The surface of the target covered by the binder is a mixed one: a helix lies along one side, strands contribute aromatic and basic side chains, and a loop rich in methionine runs through the middle, its backbone open to hydrogen bonds. A tryptophan, an arginine and a phenylalanine from a further helix close off the far edge. The target is an ABC transporter ATPase, or perhaps one domain of it, and the binder is a small helical protein of 73 residues. Structures and outcomes alike were computed; nothing in these notes was measured in an assay.

Target sequence: MFTEYKNLPKNARVWIYQANREFTNKEVDFLSTKTQQFINSWTRHGDNLKGSFTIKYNQFLVLAVDESFNNVSGCSIDSSVHFVQQLQNDLNIDLMDKMNVTFKDNDTINLVKLSDFQKYAKENKITKDTIVFNNMVNTKEDFEQNWEVPAKDSWHNRFLV

Starting binder, the first parent: NKLLKKIQYIMWLAQGKSKEEVAELIKKKLSDEEIKELKENKEIYEEVALLIGNFLGIDDEDVDFIIDLILDQ

Predicted structure:
Amino acid sequence: MFTEYKNLPKNARVWIYQANREFTNKEVDFLSTKTQQFINSWTRHGDNLKGSFTIKYNQFLVLAVDESFNNVSGCSIDSSVHFVQQLQNDLNIDLMDKMNVTFKDNDTINLVKLSDFQKYAKENKITKDTIVFNNMVNTKEDFEQNWEVPAKDSWHNRFLV
Amino acid sequence: NKLLKKIQYIMWLAQGKSKEEVAELIKKKLSDEEIKELKENKEIYEEVALLIGNFLGIDDEDVDFIIDLILDQ
Repeated sequence: MFTEYKNLPKNARVWIYQANREFTNKEVDFLSTKTQQFINSWTRHGDNLKGSFTIKYNQFLVLAVDESFNNVSGCSIDSSVHFVQQLQNDLNIDLMDKMNVTFKDNDTINLVKLSDFQKYAKENKITKDTIVFNNMVNTKEDFEQNWEVPAKDSWHNRFLV
Repeated sequence: NKLLKKIQYIMWLAQGKSKEEVAELIKKKLSDEEIKELKENKEIYEEVALLIGNFLGIDDEDVDFIIDLILDQ
């Protein structure tokens, strides 16, 4: 059951799918249509989940569920992973590679492999104040407050020199 | 790296499970050849360790423990 993202509670559960490239405007329209269709059919034990999505920077697809309405199950999570895998095939894009790391450089979002991120941190090209994207946030509130933050305020801090 | 991609996919399916349950699921789904590769290839071990740490948000000691569970050690 689709609802507007703004109407979800602060404790709504979120999943962030970071693309390996920027979406085109046409791809954003496709993603928006397909994701809304998926959410309208998304269930736990035959009952509708209440959910939404948002797309950030034409590069992050965020799924969200109001678990106070109906909780997700393992089968619900499996369905969403299969849906995202289908999106990857449809767009020839990677949305699930956790070894890709994003950071901001002069309002541009850069994407590198984790090994290159570590190298840049050692070379002081990435610092404690570099803006990064903490894709490990689990709630709407954490996503709104703690997702786009200085590297020192995220798991990225472990690589800083 | 096909093994890294396989482990990553398994971890996406295992979201919400404990780190021990994730390790058990990975162990169950990997072939004997894939387990051998993880044991014997230092570069692959290091890449899998980084993936697990990044995916689960856990420190290196906990990552090594999880990999020991996968390798049945």

In the starting model, binder helices 1 and 4 did most of the work. Trp12 and Leu13 of helix 1 lay against the target's Val81, with Gln8 and Tyr9 making hydrogen bonds nearby. Leu50, Leu51, Asn54 and Phe55 of helix 4 covered the target's Leu114, Met99, Trp155 and Lys98. Lys5 and Asp60 added salt bridges at the two ends. Each design below changed the parent of the moment, and a replacement was kept only if the result ranked better.

The first design was Q8N, on helix 1. With Q8N, the modelled binder may well bind the target just as before, and the parent stayed. Gln8 had hydrogen-bonded to the backbone of the target's Met96 and Lys98 and rested against Asp97. Asn8 kept both hydrogen bonds and lost only the contact with Asp97. The shorter side chain carries the same amide, which probably explains the even result.

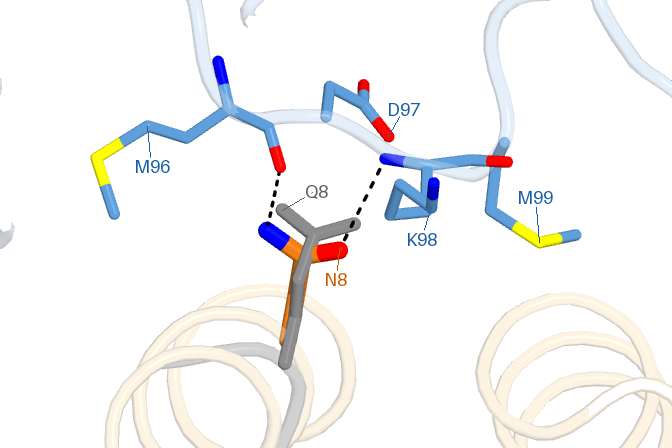
Close-up of Q8N with the old side chain in gray, the new one in orange and the target's Met96, Asp97, Lys98 and Met99 in blue. These views use one predicted model apiece and draw its polar contacts as dashes; a bond that most other predictions lack is treated as absent in the text.

Next came Q15L, in the loop after helix 1. If the binder is edited by Q15L, it is predicted to bind the target less strongly, so the parent was retained. Gln15 had sat loosely near the target's Trp15, Tyr17, Ile77 and Val81. Leu15 was no better anchored, lying lightly against Arg13, Trp15 and Ile77. Leucine gave up the amide's polarity without gaining firm hydrophobic cover, a likely reason for the loss.

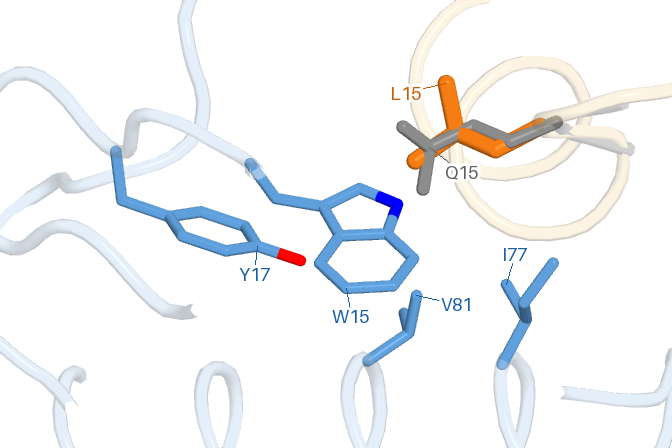
Close-up of Q15L with the target's Trp15, Tyr17, Ile77 and Val81.

The following design carried K5R, near the start of helix 1. The K5R variant was set against the parent, and its predicted binding was indistinguishable; the parent did not change. Lys5 had formed salt bridges with the target's Asp94 and Asp97, whereas Arg5 held no lasting contact with the target. The positive charge was still there, but its bridges were not, which suggests that they had contributed little.

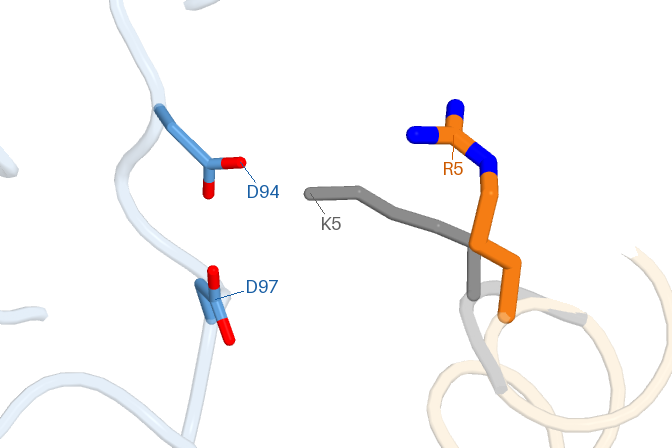
Close-up of K5R with the target's Asp94 and Asp97.

D60Y was then tried on helix 5. When D60Y was introduced, the modelled complex was weaker, and the parent stood. Asp60 had made a salt bridge with the target's Arg158; Tyr60 made no lasting contact. The backbone of the binder's Gly53 picked up a hydrogen bond to Arg158, while Trp12 lost its contact with Val81. Tyrosine has no negative charge to offer an arginine, and that was probably part of the cost.

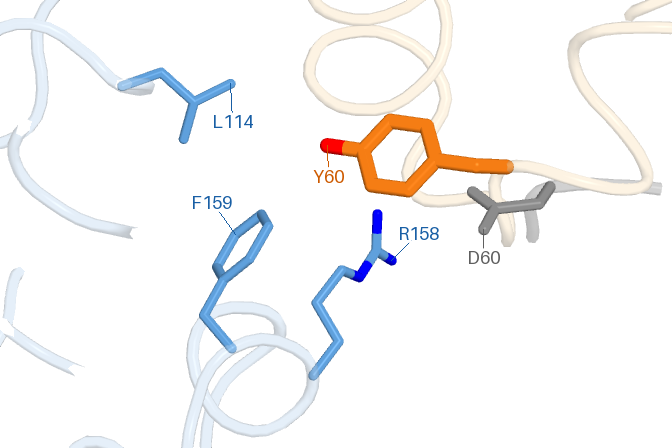
Close-up of D60Y with the target's Leu114, Arg158 and Phe159.

G57N placed a side chain in the loop between helices 4 and 5. With G57N, the predicted hold of the binder on the target was unchanged, and the parent was kept. Gly57 had only grazed the target's Met136. Asn57 lay more firmly against it and hydrogen-bonded to Arg158, as did the binder's Asn54, which in turn left Trp155. The new polar contacts may simply have been offset by that lost aromatic one.

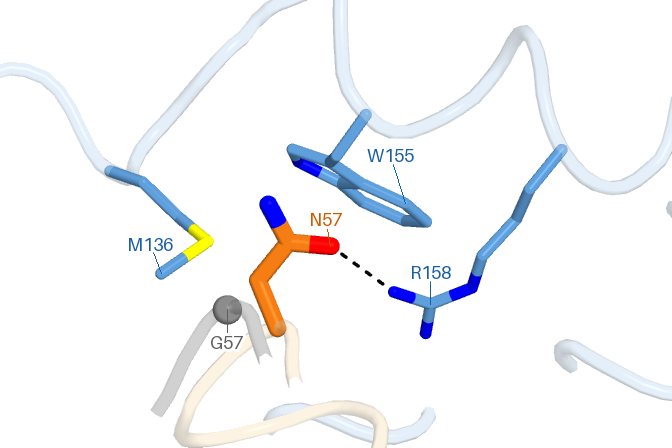
Close-up of G57N with the target's Met136, Trp155 and Arg158.

L50H changed a helix 4 residue that faces the target. If the binder takes on L50H, its engagement with the target is predicted to be severely impaired, and the parent remained. Leu50 had rested against the target's Leu114. For His50 the modelling gave no placement that could be trusted, so its contacts cannot be read. A polar ring is a poor match for a leucine neighbor, which may account for the large drop.

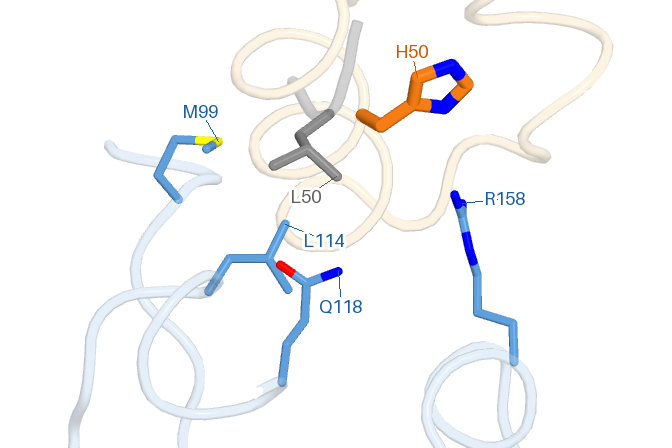
Close-up of L50H, the variant laid onto the earlier design's pose, with the target's Met99, Leu114, Gln118 and Arg158.

The same position was then given L50M. With L50M, the binder may well bind the target just as before, according to the prediction, and the parent was not replaced. Met50 kept the contact with the target's Leu114 and added one with Met99. Methionine is hydrophobic like leucine, so the character of the contact was preserved; the extra neighbor brought no visible benefit.

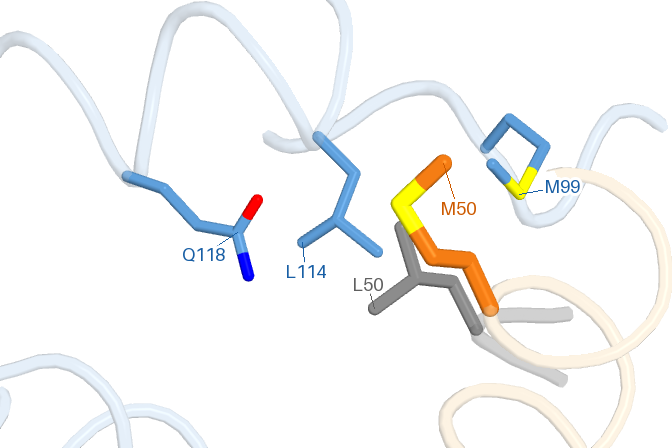
Close-up of L50M with the target's Met99, Leu114 and Gln118.

Q15E returned to the loop after helix 1. If the binder is edited by Q15E, it is predicted to bind the target just as strongly, and the parent carried on. Where Gln15 had touched its neighbors only lightly, Glu15 formed a salt bridge with the target's Arg13 and both hydrogen-bonded to and lay against Trp15. The acid suits the arginine, yet these contacts did not raise the ranking, and the model does not show why.

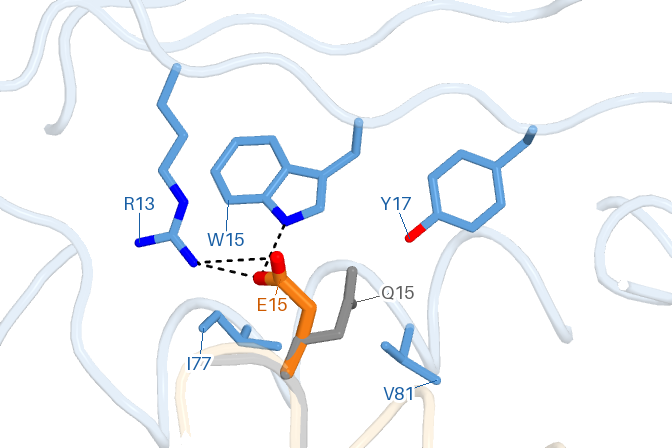
Close-up of Q15E with the target's Arg13, Trp15, Tyr17, Ile77 and Val81.

I58V trimmed a loop residue just before helix 5. The I58V variant was set against the parent, and its computed binding was indistinguishable, so the parent stayed. Ile58 had brushed the target's Arg158; with Val58, the residue's backbone made a hydrogen bond to that arginine. The two side chains are alike in character and close in size, which fits the even result.

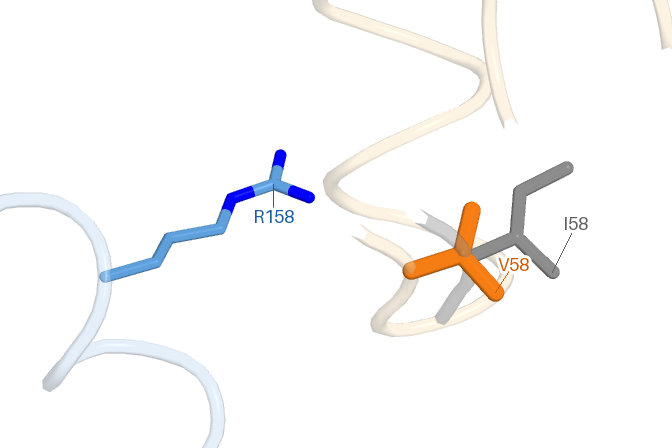
Close-up of I58V with the target's Arg158.

L13T came next, on helix 1. When L13T was introduced, the predicted complex was no different, and the parent was unchanged. Leu13 had lain against the target's Asp78 and Val81; Thr13 kept only Val81. Elsewhere, the backbone of the binder's Gln15 gained a hydrogen bond to Arg13, and Tyr9 lost its hydrogen bond to Gln85. Threonine still has a methyl group to set against valine, perhaps enough for this spot.

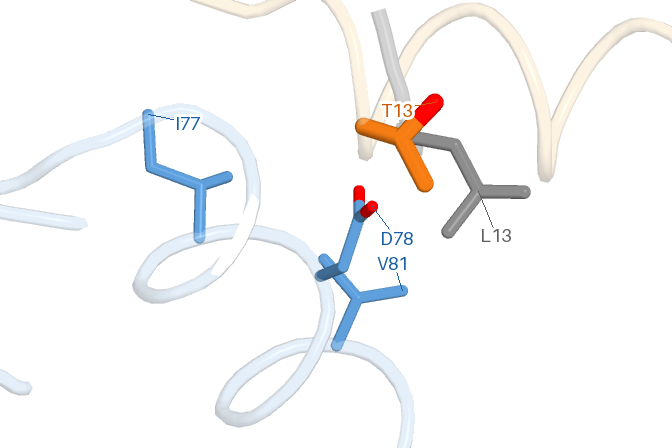
Close-up of L13T with the target's Ile77, Asp78 and Val81.

L51Y put an aromatic ring on helix 4. With L51Y, the predicted hold of the binder on the target loosened, and the parent was kept. Leu51 had covered the target's Met99. Tyr51 did so too, touched Lys98 and hydrogen-bonded to the backbone of Met96. Meanwhile, Gln8 lost its contact with Asp97 and its hydrogen bond to the backbone of Lys98, and Tyr9 lost its bond to Gln85. The larger ring may have disturbed these neighbors.

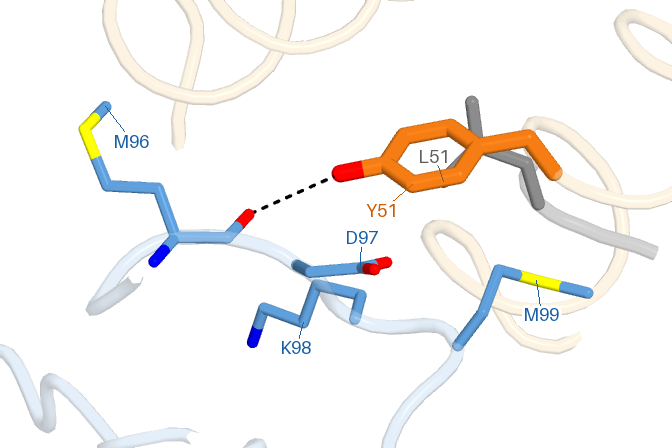
Close-up of L51Y with the target's Met96, Asp97, Lys98 and Met99.

W12F exchanged one aromatic residue of helix 1 for another. If the binder takes on W12F, its engagement with the target is predicted to be impaired, and the parent stayed. Trp12 had touched the target's Tyr17, Val81, Met96 and Lys98 and hydrogen-bonded to the backbone of Met96. Phe12 lost Val81 and that hydrogen bond. Gln8 also lost its bond to the Met96 backbone, while Gln15 gained contacts with Arg13 and Trp15. Phenylalanine is smaller and cannot hydrogen-bond through its side chain, the likeliest cause.

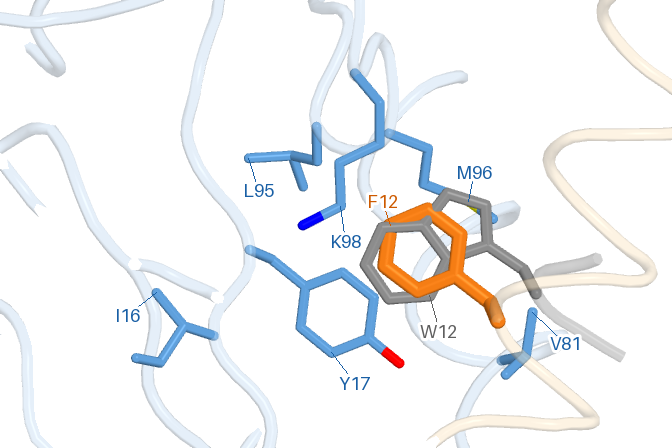
Close-up of W12F with the target's Ile16, Tyr17, Val81, Leu95, Met96 and Lys98.

L51S cut the same helix 4 leucine down to a small polar residue. With L51S, the binder may well bind the target far less avidly, by the prediction, and the parent held. Leu51 had covered the target's Met99, but the model of Ser51 was too uncertain for its contacts to be read. Serine offers very little hydrophobic surface to a methionine, which may explain the large loss.

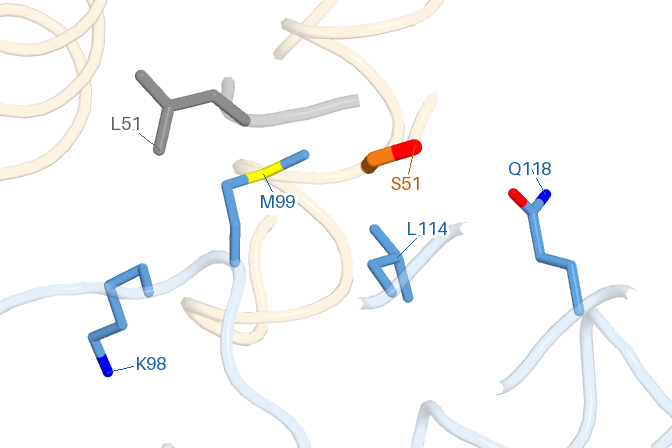
Close-up of L51S, the variant laid onto the earlier design's pose, with the target's Lys98, Met99, Leu114 and Gln118.

N54L was the next replacement on helix 4. If the binder is edited by N54L, it is predicted to bind the target more strongly, and this design became the parent. Asn54 had hydrogen-bonded to the backbone of the target's Lys98 and lain against Trp155. Leu54 gave up the bond, kept Trp155 and reached Met136. Leu50 also gained Phe159, and Gln8 exchanged its bond to the Met96 backbone for one to Asp97. A hydrophobic side chain probably suits the tryptophan and methionine better than an amide.

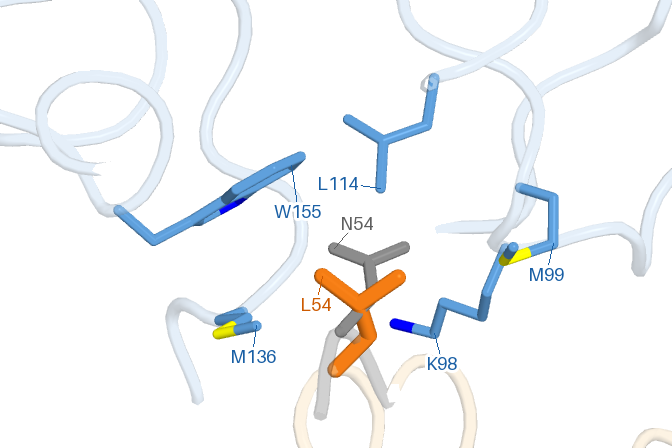
Close-up of N54L with the target's Lys98, Met99, Leu114, Met136 and Trp155.

K17M, in the loop after helix 1, was tried on the new parent. The K17M variant was set against it, and its predicted binding was indistinguishable; the parent with Leu54 stayed. Neither Lys17 nor Met17 held any lasting contact with the target, so a neutral outcome is unsurprising.

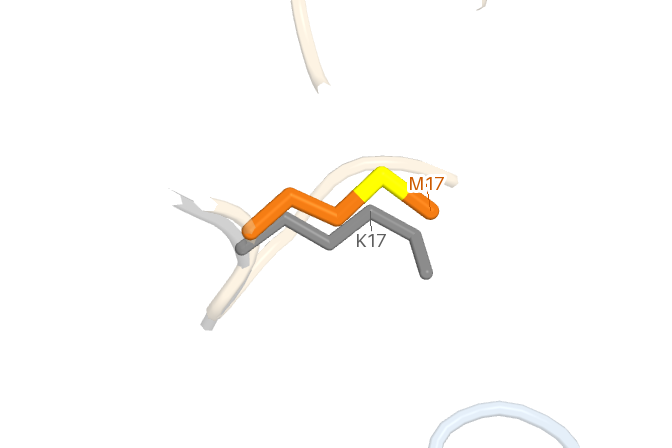
Close-up of K17M, with no target residue close enough to be drawn.

Q8N was then repeated, this time beside Leu54. When Q8N was introduced, the modelled complex was tighter, and it was carried forward with N54L. Gln8 had bonded to the target's Asp97 and the Lys98 backbone; Asn8 bonded to the backbones of Met96 and Lys98. Lys5 lost its salt bridge with Asp94, and Trp12 its contact with Lys98. The same replacement had made no difference on the starting binder, so its value seems to depend on context, perhaps through the regained Met96 bond.

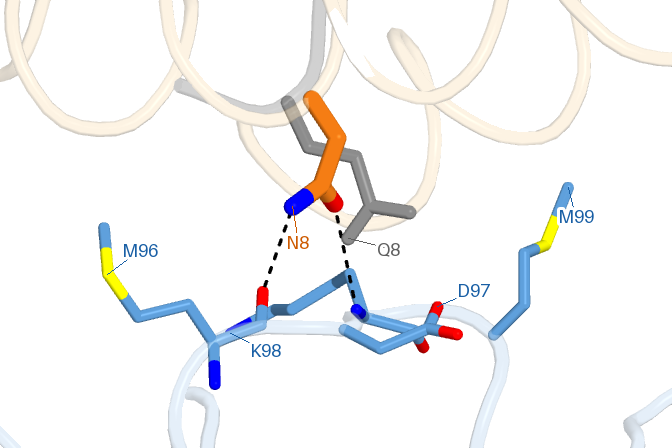
Close-up of Q8N, made on the design carrying Leu54, with the target's Met96, Asp97, Lys98 and Met99.

G16D gave the loop after helix 1 an acidic side chain. With G16D, the predicted hold of the binder on the target tightened, and the parent now carried Asn8, Asp16 and Leu54. Gly16 had made no lasting contact, whereas Asp16 formed a salt bridge with the target's Arg13. Trp12 regained Lys98 and Gln15 touched Ile77, while Tyr9 lost Met96 and Leu50 lost Met99. Opposite charges meeting at Arg13 are the plainest explanation, though the neighbors shifted too.

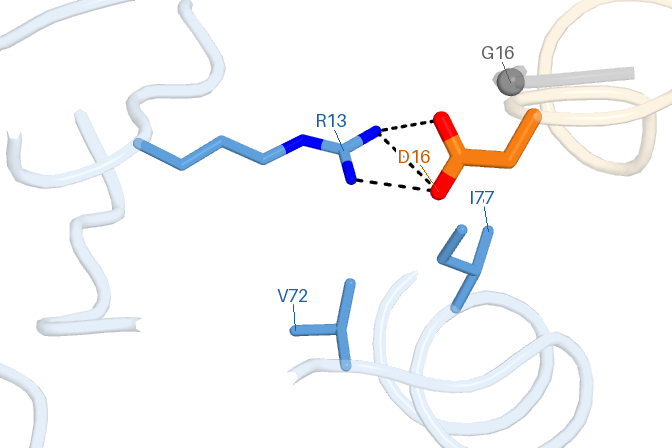
Close-up of G16D with the target's Arg13, Val72 and Ile77.

L54E tested an acid at the helix 4 position now held by leucine. If the binder takes on L54E, its engagement with the target is predicted to be severely impaired, and the parent was kept. Leu54 had lain against the target's Lys98 and Trp155. Glu54 kept only Trp155 and formed no salt bridge with the lysine. A charge set against an aromatic surface, without a partner, is a likely reason for the large loss.

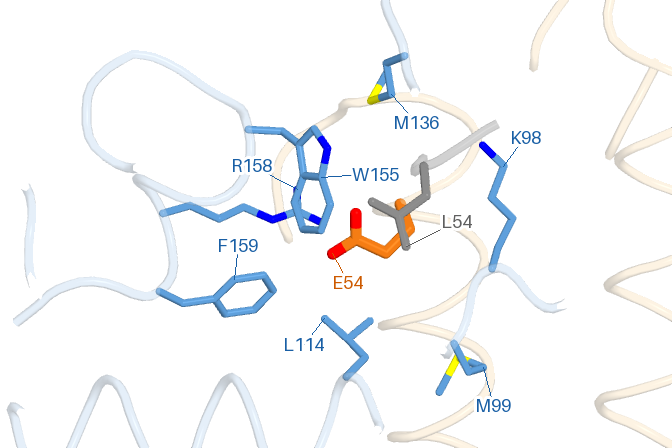
Close-up of L54E with the target's Lys98, Met99, Leu114, Met136, Trp155, Arg158 and Phe159.

L51Y was repeated on the current parent. With L51Y, the modelled binder may well bind the target less avidly, and the parent stayed. Leu51 and Tyr51 both lay against the target's Met99, and no other contact changed. The contacts therefore do not explain the result, though tyrosine's bulk and polarity may suit this place poorly.

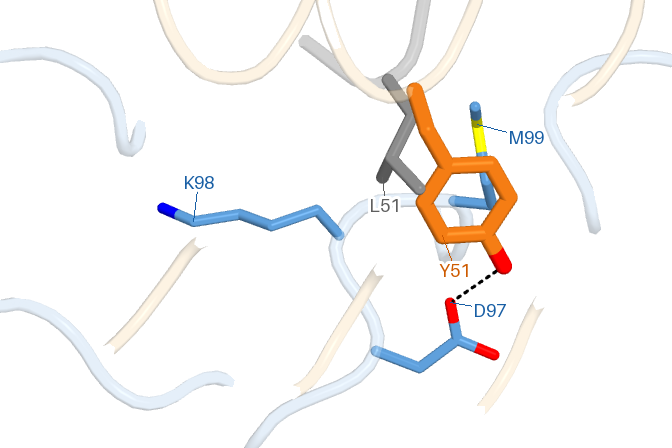
Close-up of L51Y, made on the design carrying Asn8, Asp16 and Leu54, with the target's Asp97, Lys98 and Met99.

The best design overall was therefore the one carrying Q8N + G16D + N54L, predicted to bind far better than the starting binder.

Final binder: NKLLKKINYIMWLAQDKSKEEVAELIKKKLSDEEIKELKENKEIYEEVALLIGLFLGIDDEDVDFIIDLILDQ

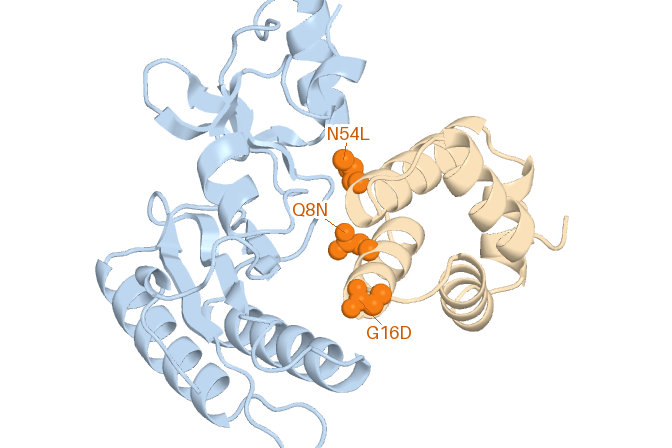
The whole final complex, with the target in pale blue, the binder in pale orange and the side chains that differ from the start as orange spheres.

Taken together, the predictions favor a binder that meets this target with a hydrophobic face on helix 4. Position 54 wanted leucine against the target's Trp155; asparagine ranked lower and glutamate far lower. Position 50, near Leu114, accepted leucine or methionine but not histidine. Position 51, over Met99, favored leucine over both tyrosine and serine. On helix 1, position 12 favored tryptophan, which combines broad contact with a hydrogen bond to the Met96 backbone. Position 8 suited a side-chain amide that bonds to the loop backbone, with asparagine ahead only once Leu54 was present.

Near Arg13, an acid at position 16 was favored, yet one at position 15 brought no gain, so a salt bridge there is no guarantee. Position 15 tolerated glutamine or glutamate but not leucine. Aspartate was preferred to tyrosine at position 60, the only alternative tried. The changes tested at positions 5, 13, 17, 57 and 58 made little difference. What the predictions advise against is polar or charged side chains against the Leu114, Met99 and Trp155 surface, a smaller ring in place of Trp12, and counting a new contact as a gain before checking what its neighbors lost.